We start with a nanobody lying across a helix and a strand of its target, an acylphosphatase from Bacteroidota. Every structure and outcome here is a computed prediction, untested by experiment.

Target: MAQRSVHIIVTGRVQGVGYRWFVTQKAADYKITGWVRNLPDQNIEIVAHGTKPDMEVFIDWVKIGPTRARVLSVSVSDFVTESIPDSFSVR

Starting nanobody: EVQLVESGGGTVQPGGSLRLSCEVSGTGFSISSMGWDRQAPGKQRELVATITSRGRTLYADSVKGRFAISRDKDKNTVYLEMNNLKPEDTAVYYCDVIIKLANKDTWDRSWGQGTQVTVSS

Here is the predicted structure of the unmutated complex.
């Protein structure tokens, strides 16, 4: 299956609400590798790698977030890399 | 320009049923997830149910087994079938959609103006 790598910025009430844990769980469910972190501006940054179909489902969940979060906006940008990690971590 | 129009609210007795619908109309947009929030008087707005572009569903614990969300992609319409309604379900219900406008590079959440559901005891 074709691989896809994406850089995602998530905006809203998304820190301190279990968002990074939620993302790690969805990454495990859909075999996504990469990382998630809090940004100083209260946004969330995600770098994710996976197959195209799994990535589409993963991104759908990123847009929704956990019930305590209020996701207002999501930016998704594709990029090309040869360096794909074998796990998903919180930075 | 995008418009969200909710319908189907009303007053019912406990144990009754209602079906909400929300149509997203206009041009120059894509839709990802669609769903429903609610807000009871004096309470914070809460998620009720959401359905993804691929058909996966998420429900609040308080409505699992009683409410069913579905969507019609051809009509850009989301439905909420509410069964076994309780006084605690009384709230304004808001259509809640994630939209990408053709001239933007982000997916943004948008809400409708709401429809009242009242379950009288």

Numbering runs sequentially along each chain, without an antibody scheme. The binder's CDR1 and CDR2 loops face the target helix around Glu56, Asp60, Lys63 and Ile64. CDR3 follows the strand, where binder Trp107 and Arg109 pair backbones with target Val74 and Leu72. Each mutant is built on the baseline, the best design so far, and only a gain is carried forward.

## Mutant 1

p.Thr57Leu/p.Trp107Val gives a predicted loss. Trp107 rests against target Lys63 and pairs with Val74, whereas the smaller valine meets target Leu72 in a different pose. Leu57 gives up a faint contact with target Trp61, so either substitution may contribute.

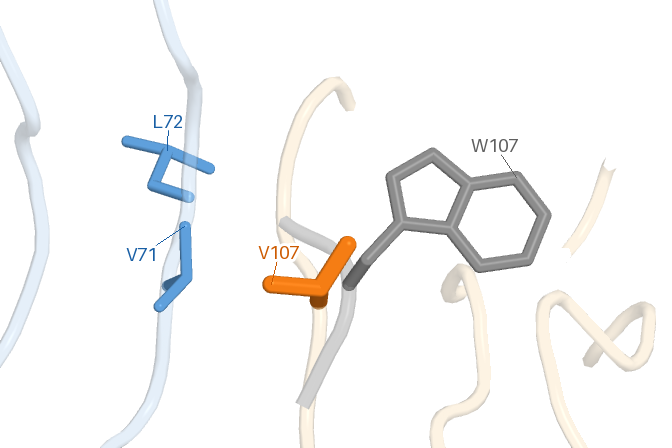
p.Trp107Val near target Val71 and Leu72, the old binder overlaid on the new pose, with the old side chain gray, the new orange and target residues blue. Only one of the repeated predictions is pictured each time, with dashes for its possible hydrogen bonds; only those that persist from model to model count as bonds in the text.

## Mutant 2

With p.Thr106Asn/p.Asp108Gln we get a predicted loss. Asn106 still lies against target Ser75, but neutral Gln108 lacks the aspartate's hydrogen bond to target Ser73, making it the likelier cause.

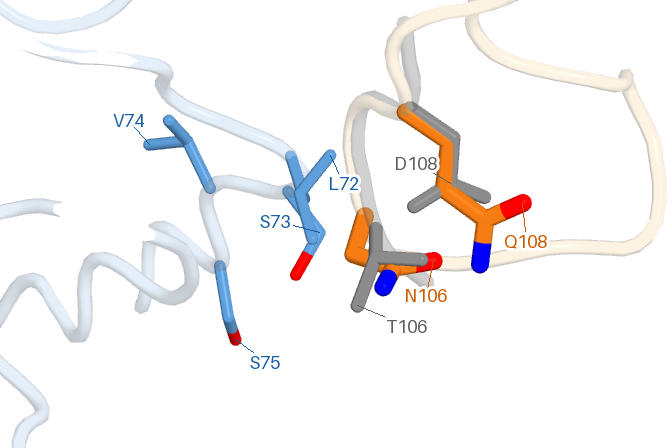
p.Thr106Asn/p.Asp108Gln beside target Leu72 through Ser75.

## Mutant 3

p.Thr106Tyr/p.Trp107Tyr brings a predicted loss. Tyr106 leaves target Ser75, and Tyr107 touches target Lys63 and Val74 without the backbone bond. The pose shifts, and binder Asp37 loses its salt bridge to target Arg70.

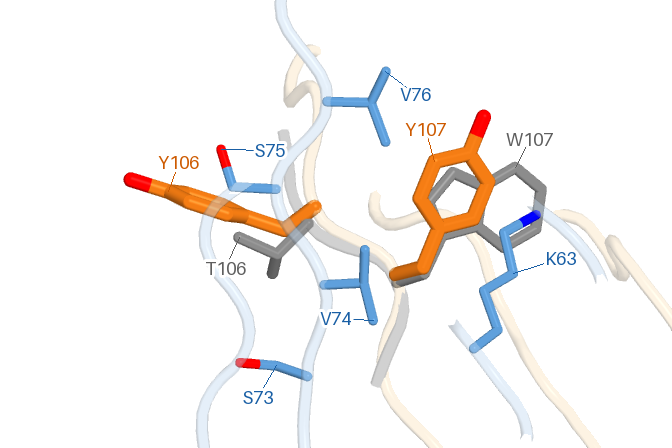
p.Thr106Tyr/p.Trp107Tyr with target Lys63, Val74 and Ser75.

## Mutant 4

p.Asp108Ile alone produces a large predicted loss. Isoleucine's side chain cannot hydrogen-bond to target Ser73 and only grazes the strand. Target Arg70 also loses binder Asp37 and gains a like-charged neighbour in binder Arg45, so charge balance may matter too.

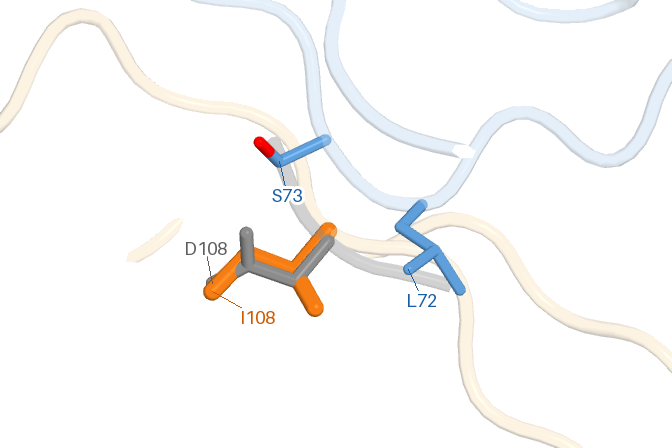
p.Asp108Ile beside target Leu72 and Ser73.

## Mutant 5

For p.Ser32Asp, the result is a predicted loss. Serine's hydrogen bond to target Lys63 becomes a salt bridge, which sounds attractive. But the new carboxylate also sits near target Asp60, and that repulsion may outweigh the benefit.

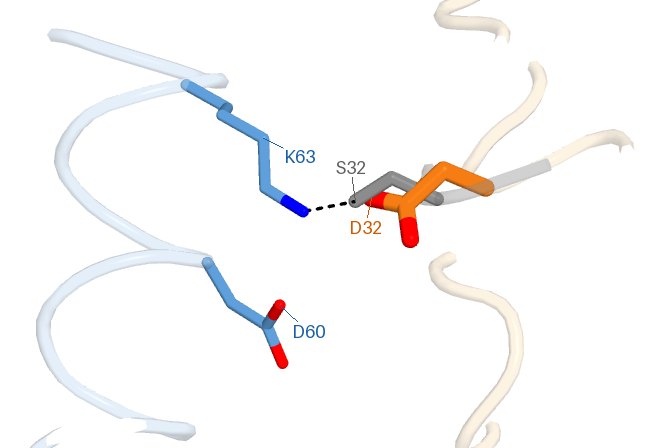
p.Ser32Asp with target Asp60 and Lys63.

## Mutant 6

p.Ser33Leu gives a predicted gain. Serine meets only target Ile64, while leucine also reaches Lys63. Remember that lysine has a long hydrocarbon stem beneath its charge, so these neighbours plausibly offer leucine a nonpolar surface. Leu33 joins the baseline.

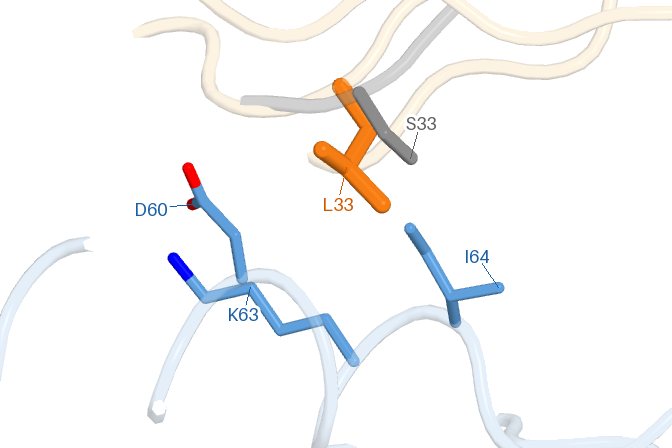
p.Ser33Leu with target Asp60, Lys63 and Ile64.

## Mutant 7

On the new baseline, p.Asp108Ile again yields a large predicted loss. The bond to target Ser73 disappears, and a new salt bridge from binder Arg54 to target Asp60 and added contacts with target Val76 do not compensate.

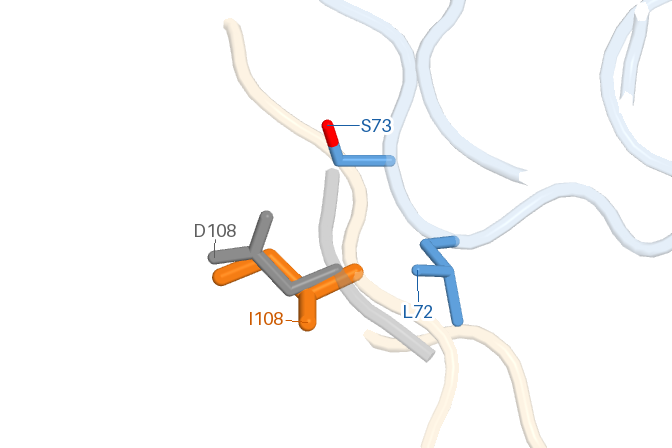
p.Asp108Ile near target Leu72 and Ser73.

## Mutant 8

p.Ser32Ala comes out as a large predicted loss. Alanine still touches target Lys63 but has no hydroxyl to bond with it. Perhaps a side chain pressed against this lysine needs to offer a polar partner.

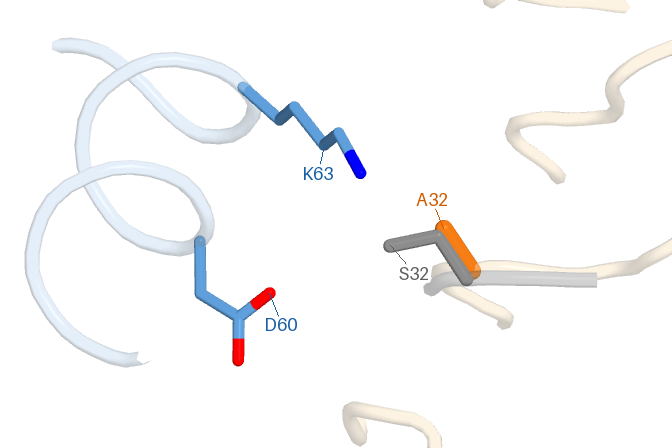
p.Ser32Ala beside target Asp60 and Lys63.

## Mutant 9

From p.Thr50Ser/p.Arg56Lys/p.Arg109Gly comes a large predicted loss, with no reliable placement of the binder. In the baseline, Arg109 bonds to the backbone of target Lys63 and Val71 and leans on Leu72. Glycine may remove a tie between helix and strand, though the substitutions facing target Ile64 and Val57 could also matter.

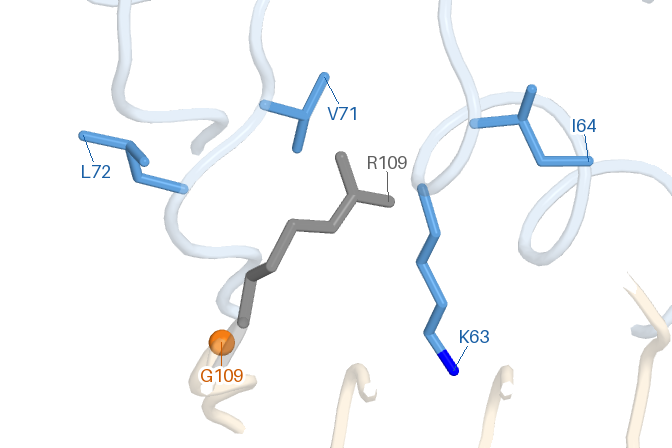
p.Arg109Gly overlaid on the earlier pose, with target Lys63, Val71 and Leu72.

## Mutant 10

p.Thr52Gly/p.Arg54Lys leads to a large predicted loss. Lys54 preserves the salt bridge to target Glu56, while Gly52 loses threonine's contact with target Asp60. That points toward position 52, without isolating it.

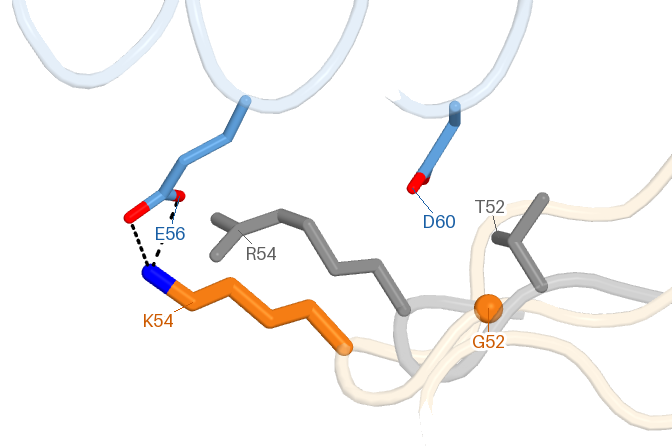
p.Thr52Gly/p.Arg54Lys with target Glu56 and Asp60.

## Mutant 11

Together, p.Arg56Tyr/p.Asp108Glu/p.Arg109Thr give a large predicted loss. Each surrenders something: Tyr56 the contact with target Val57, Glu108 the bond to target Ser73 despite keeping its charge, and the shorter Thr109 the bond to target Lys63's backbone.

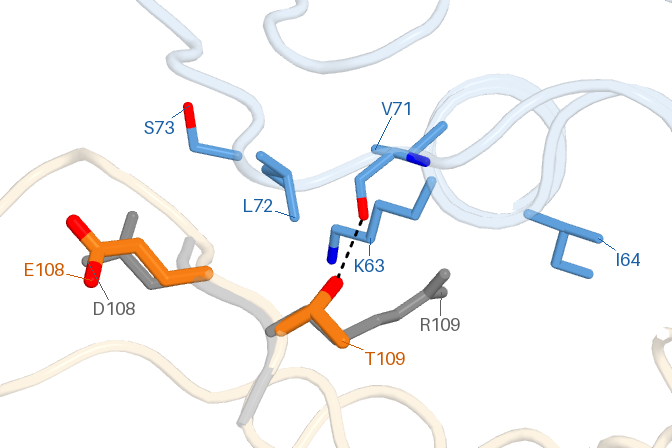
p.Asp108Glu/p.Arg109Thr near target Lys63 and Val71 through Ser73.

## Mutant 12

With p.Ser32Thr/p.Arg56Val/p.Thr106Pro we see a large predicted loss. The original residues touch target Lys63, Val57 and Ser75, but the new pose is too uncertain to interpret. Proline, generally poor in strands, is one possible cause.

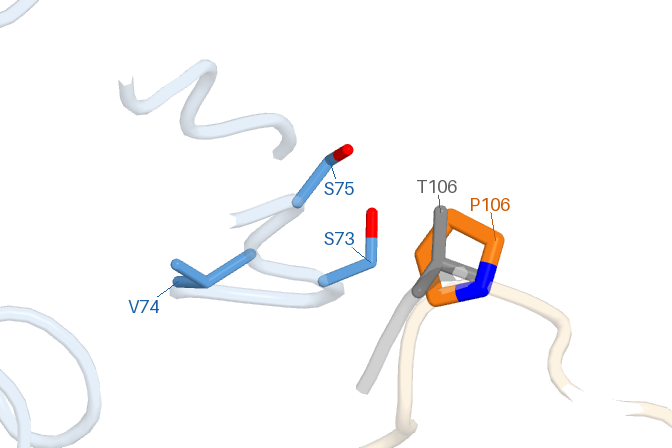
p.Thr106Pro beside target Ser73 through Ser75.

## Mutant 13

p.Thr106Phe/p.Asp108Ile results in a predicted loss. Ile108 again forfeits the bond to target Ser73, while Phe106 covers that serine as well as Ser75. The loss is milder than with Ile108 alone, so the ring may partly compensate.

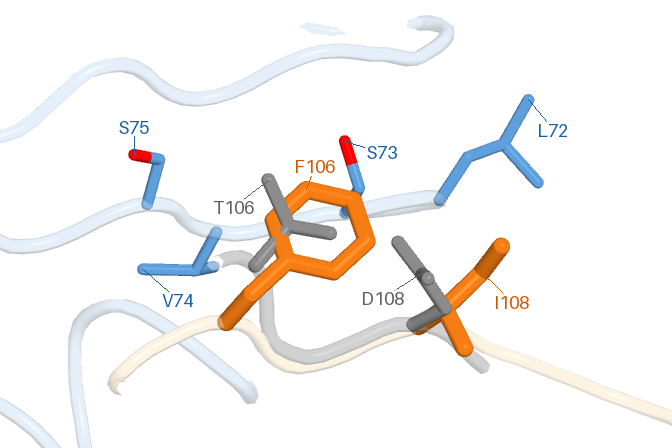
p.Thr106Phe/p.Asp108Ile along target Leu72 through Ser75.

## Mutant 14

For p.Thr50Pro/p.Asp105Glu/p.Trp107Phe, the predicted loss is large. Phe107 keeps tryptophan's contacts and Pro50 settles against target Ile64. Glu105 loses a light touch on the strand and binder Leu33 leaves target Lys63, but these modest changes hardly explain the outcome.

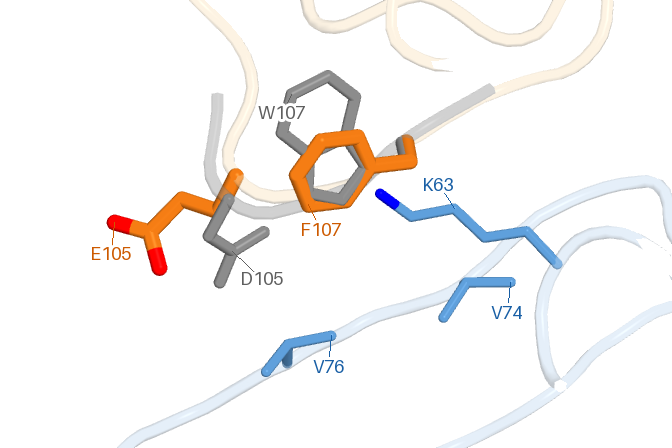
p.Asp105Glu/p.Trp107Phe with target Lys63, Val74 and Val76.

## Mutant 15

p.Arg56Ile/p.Lys104Ser/p.Asp105Asn brings a predicted gain. Where Asp105 only brushes the strand, Asn105 hydrogen-bonds to target Ser75 and Ser77 and pairs backbones with Val76. An amide both donates and accepts hydrogen bonds, which may suit these serines. Ile56 skims target Val57 and Trp61, and position 104 has no stable contact before or after. We cannot divide the credit, and all three enter the baseline.

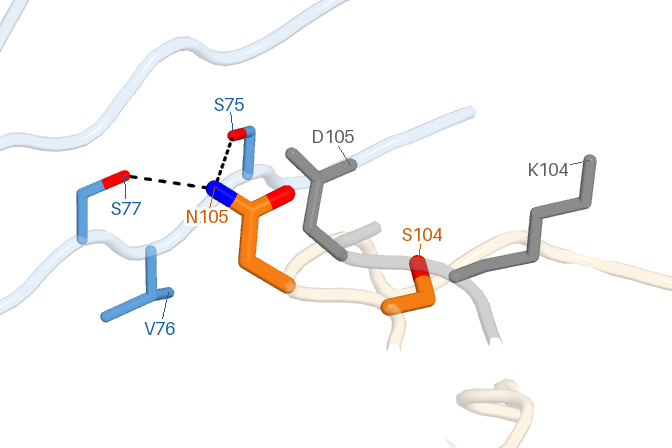
p.Lys104Ser/p.Asp105Asn near target Ser75, Val76 and Ser77.

## Mutant 16

p.Thr52Tyr/p.Trp107Thr produces a large predicted loss and no dependable pose. Tyrosine may crowd target Asp60, where threonine fits, while Thr107 offers far less surface than tryptophan to cover target Lys63.

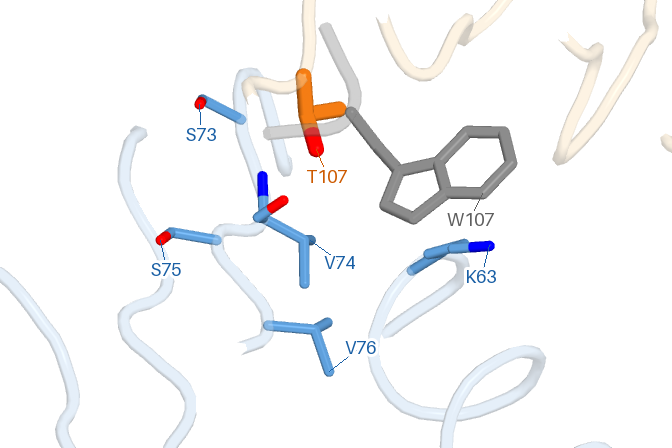
p.Trp107Thr overlaid on the earlier pose, with target Lys63 and Ser73 through Val76.

## Mutant 17

The outcome of p.Ser32Glu/p.Leu33Ile/p.Asn105Leu is a large predicted loss. Glu32 forms a salt bridge with target Lys63 but, like aspartate before it, approaches target Asp60. Ile33 loses target Ile64, and Leu105 abandons asparagine's hydrogen bonds along the strand.

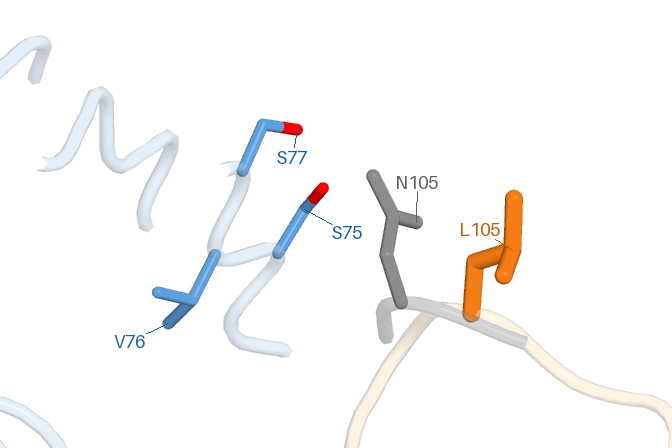
p.Asn105Leu beside target Ser75, Val76 and Ser77.

## Mutant 18

p.Ser32Gly/p.Thr57Ile yields a predicted gain, and both substitutions are kept. Their own contacts do not explain it: Gly32 drops the bond to target Lys63, and position 57 still has no stable partner. Elsewhere, binder Thr52 gains a bond to target Asp60 and contact with Ile64, and binder Arg54 settles against Asp60. Glycine may let the loops reseat as alanine cannot. Notice that binder Leu33 leaves target Ile64 and binder Asp108 loses its bond to target Ser73, so neither contact appears indispensable.

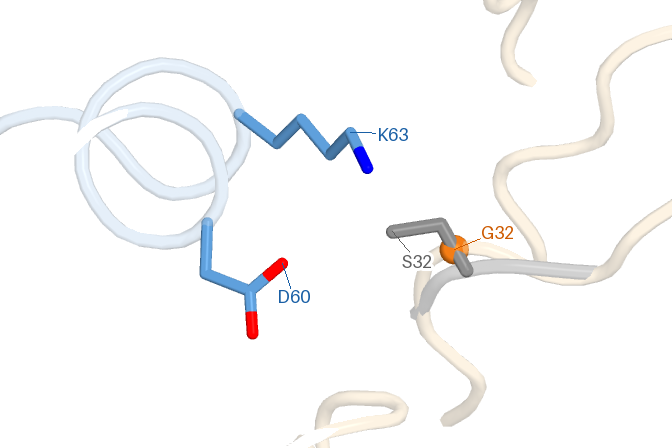
p.Ser32Gly with target Asp60 and Lys63.

## Mutant 19

With p.Ile98Pro/p.Arg109Asp comes a large predicted loss, and the pose becomes uncertain. Proline may distort the backbone where Ile98 meets target Lys63. Aspartate reverses the charge and lacks arginine's side-chain donors for the backbone of target Val71.

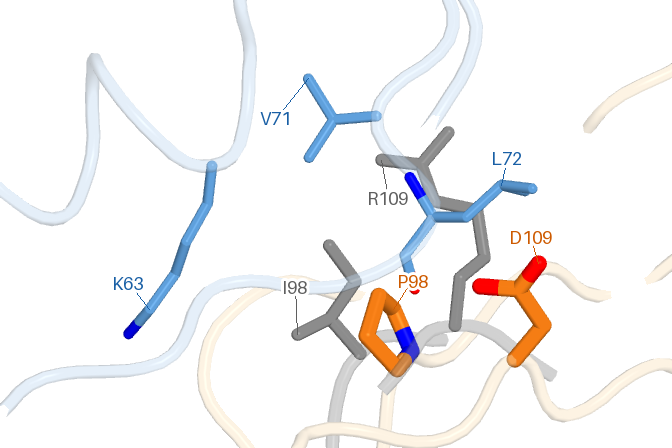
p.Ile98Pro/p.Arg109Asp overlaid on the earlier pose, with target Lys63, Val71 and Leu72.

## What this target wants

The best design carries p.Ser32Gly/p.Ser33Leu/p.Arg56Ile/p.Thr57Ile/p.Lys104Ser/p.Asp105Asn, a large predicted gain over the start.

Its sequence: EVQLVESGGGTVQPGGSLRLSCEVSGTGFSIGLMGWDRQAPGKQRELVATITSRGIILYADSVKGRFAISRDKDKNTVYLEMNNLKPEDTAVYYCDVIIKLANSNTWDRSWGQGTQVTVSS

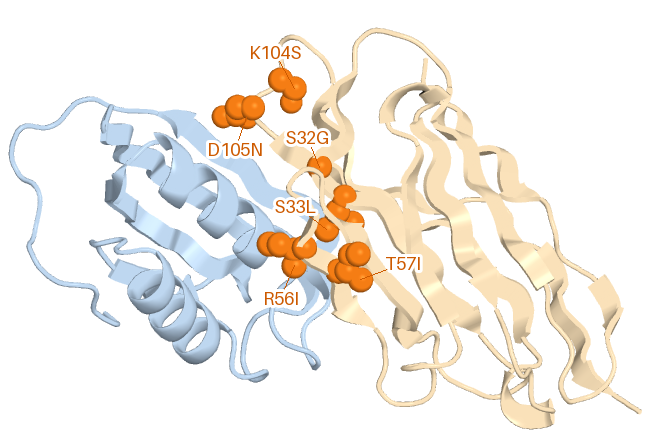
The whole final complex, target pale blue and binder pale orange, with side chains changed from the start as orange spheres.

On the helix, the predictions favor nonpolar cover: binder Leu33, Ile98 and Trp107 around target Lys63, and binder Ile56 and Leu58 against target Trp61. The target's acidic residues take a small hydroxyl partner, binder Thr52 at Asp60, and a positive one, binder Arg54 at Glu56.

Along the strand, they favor backbone pairing through binder positions 105, 107 and 109. That goes with an amide at 105 for the target serines, tryptophan at 107, and arginine at 109 to reach the target backbone. Binder Thr106 and Trp111 cover target Ser75 and Leu72.

The clearest things to avoid in the binder are isoleucine in place of Asp108, and aspartate or alanine at 32. Every mutant replacing Thr52, Thr106, Trp107 or Arg109 also shows a predicted loss, though always alongside other substitutions.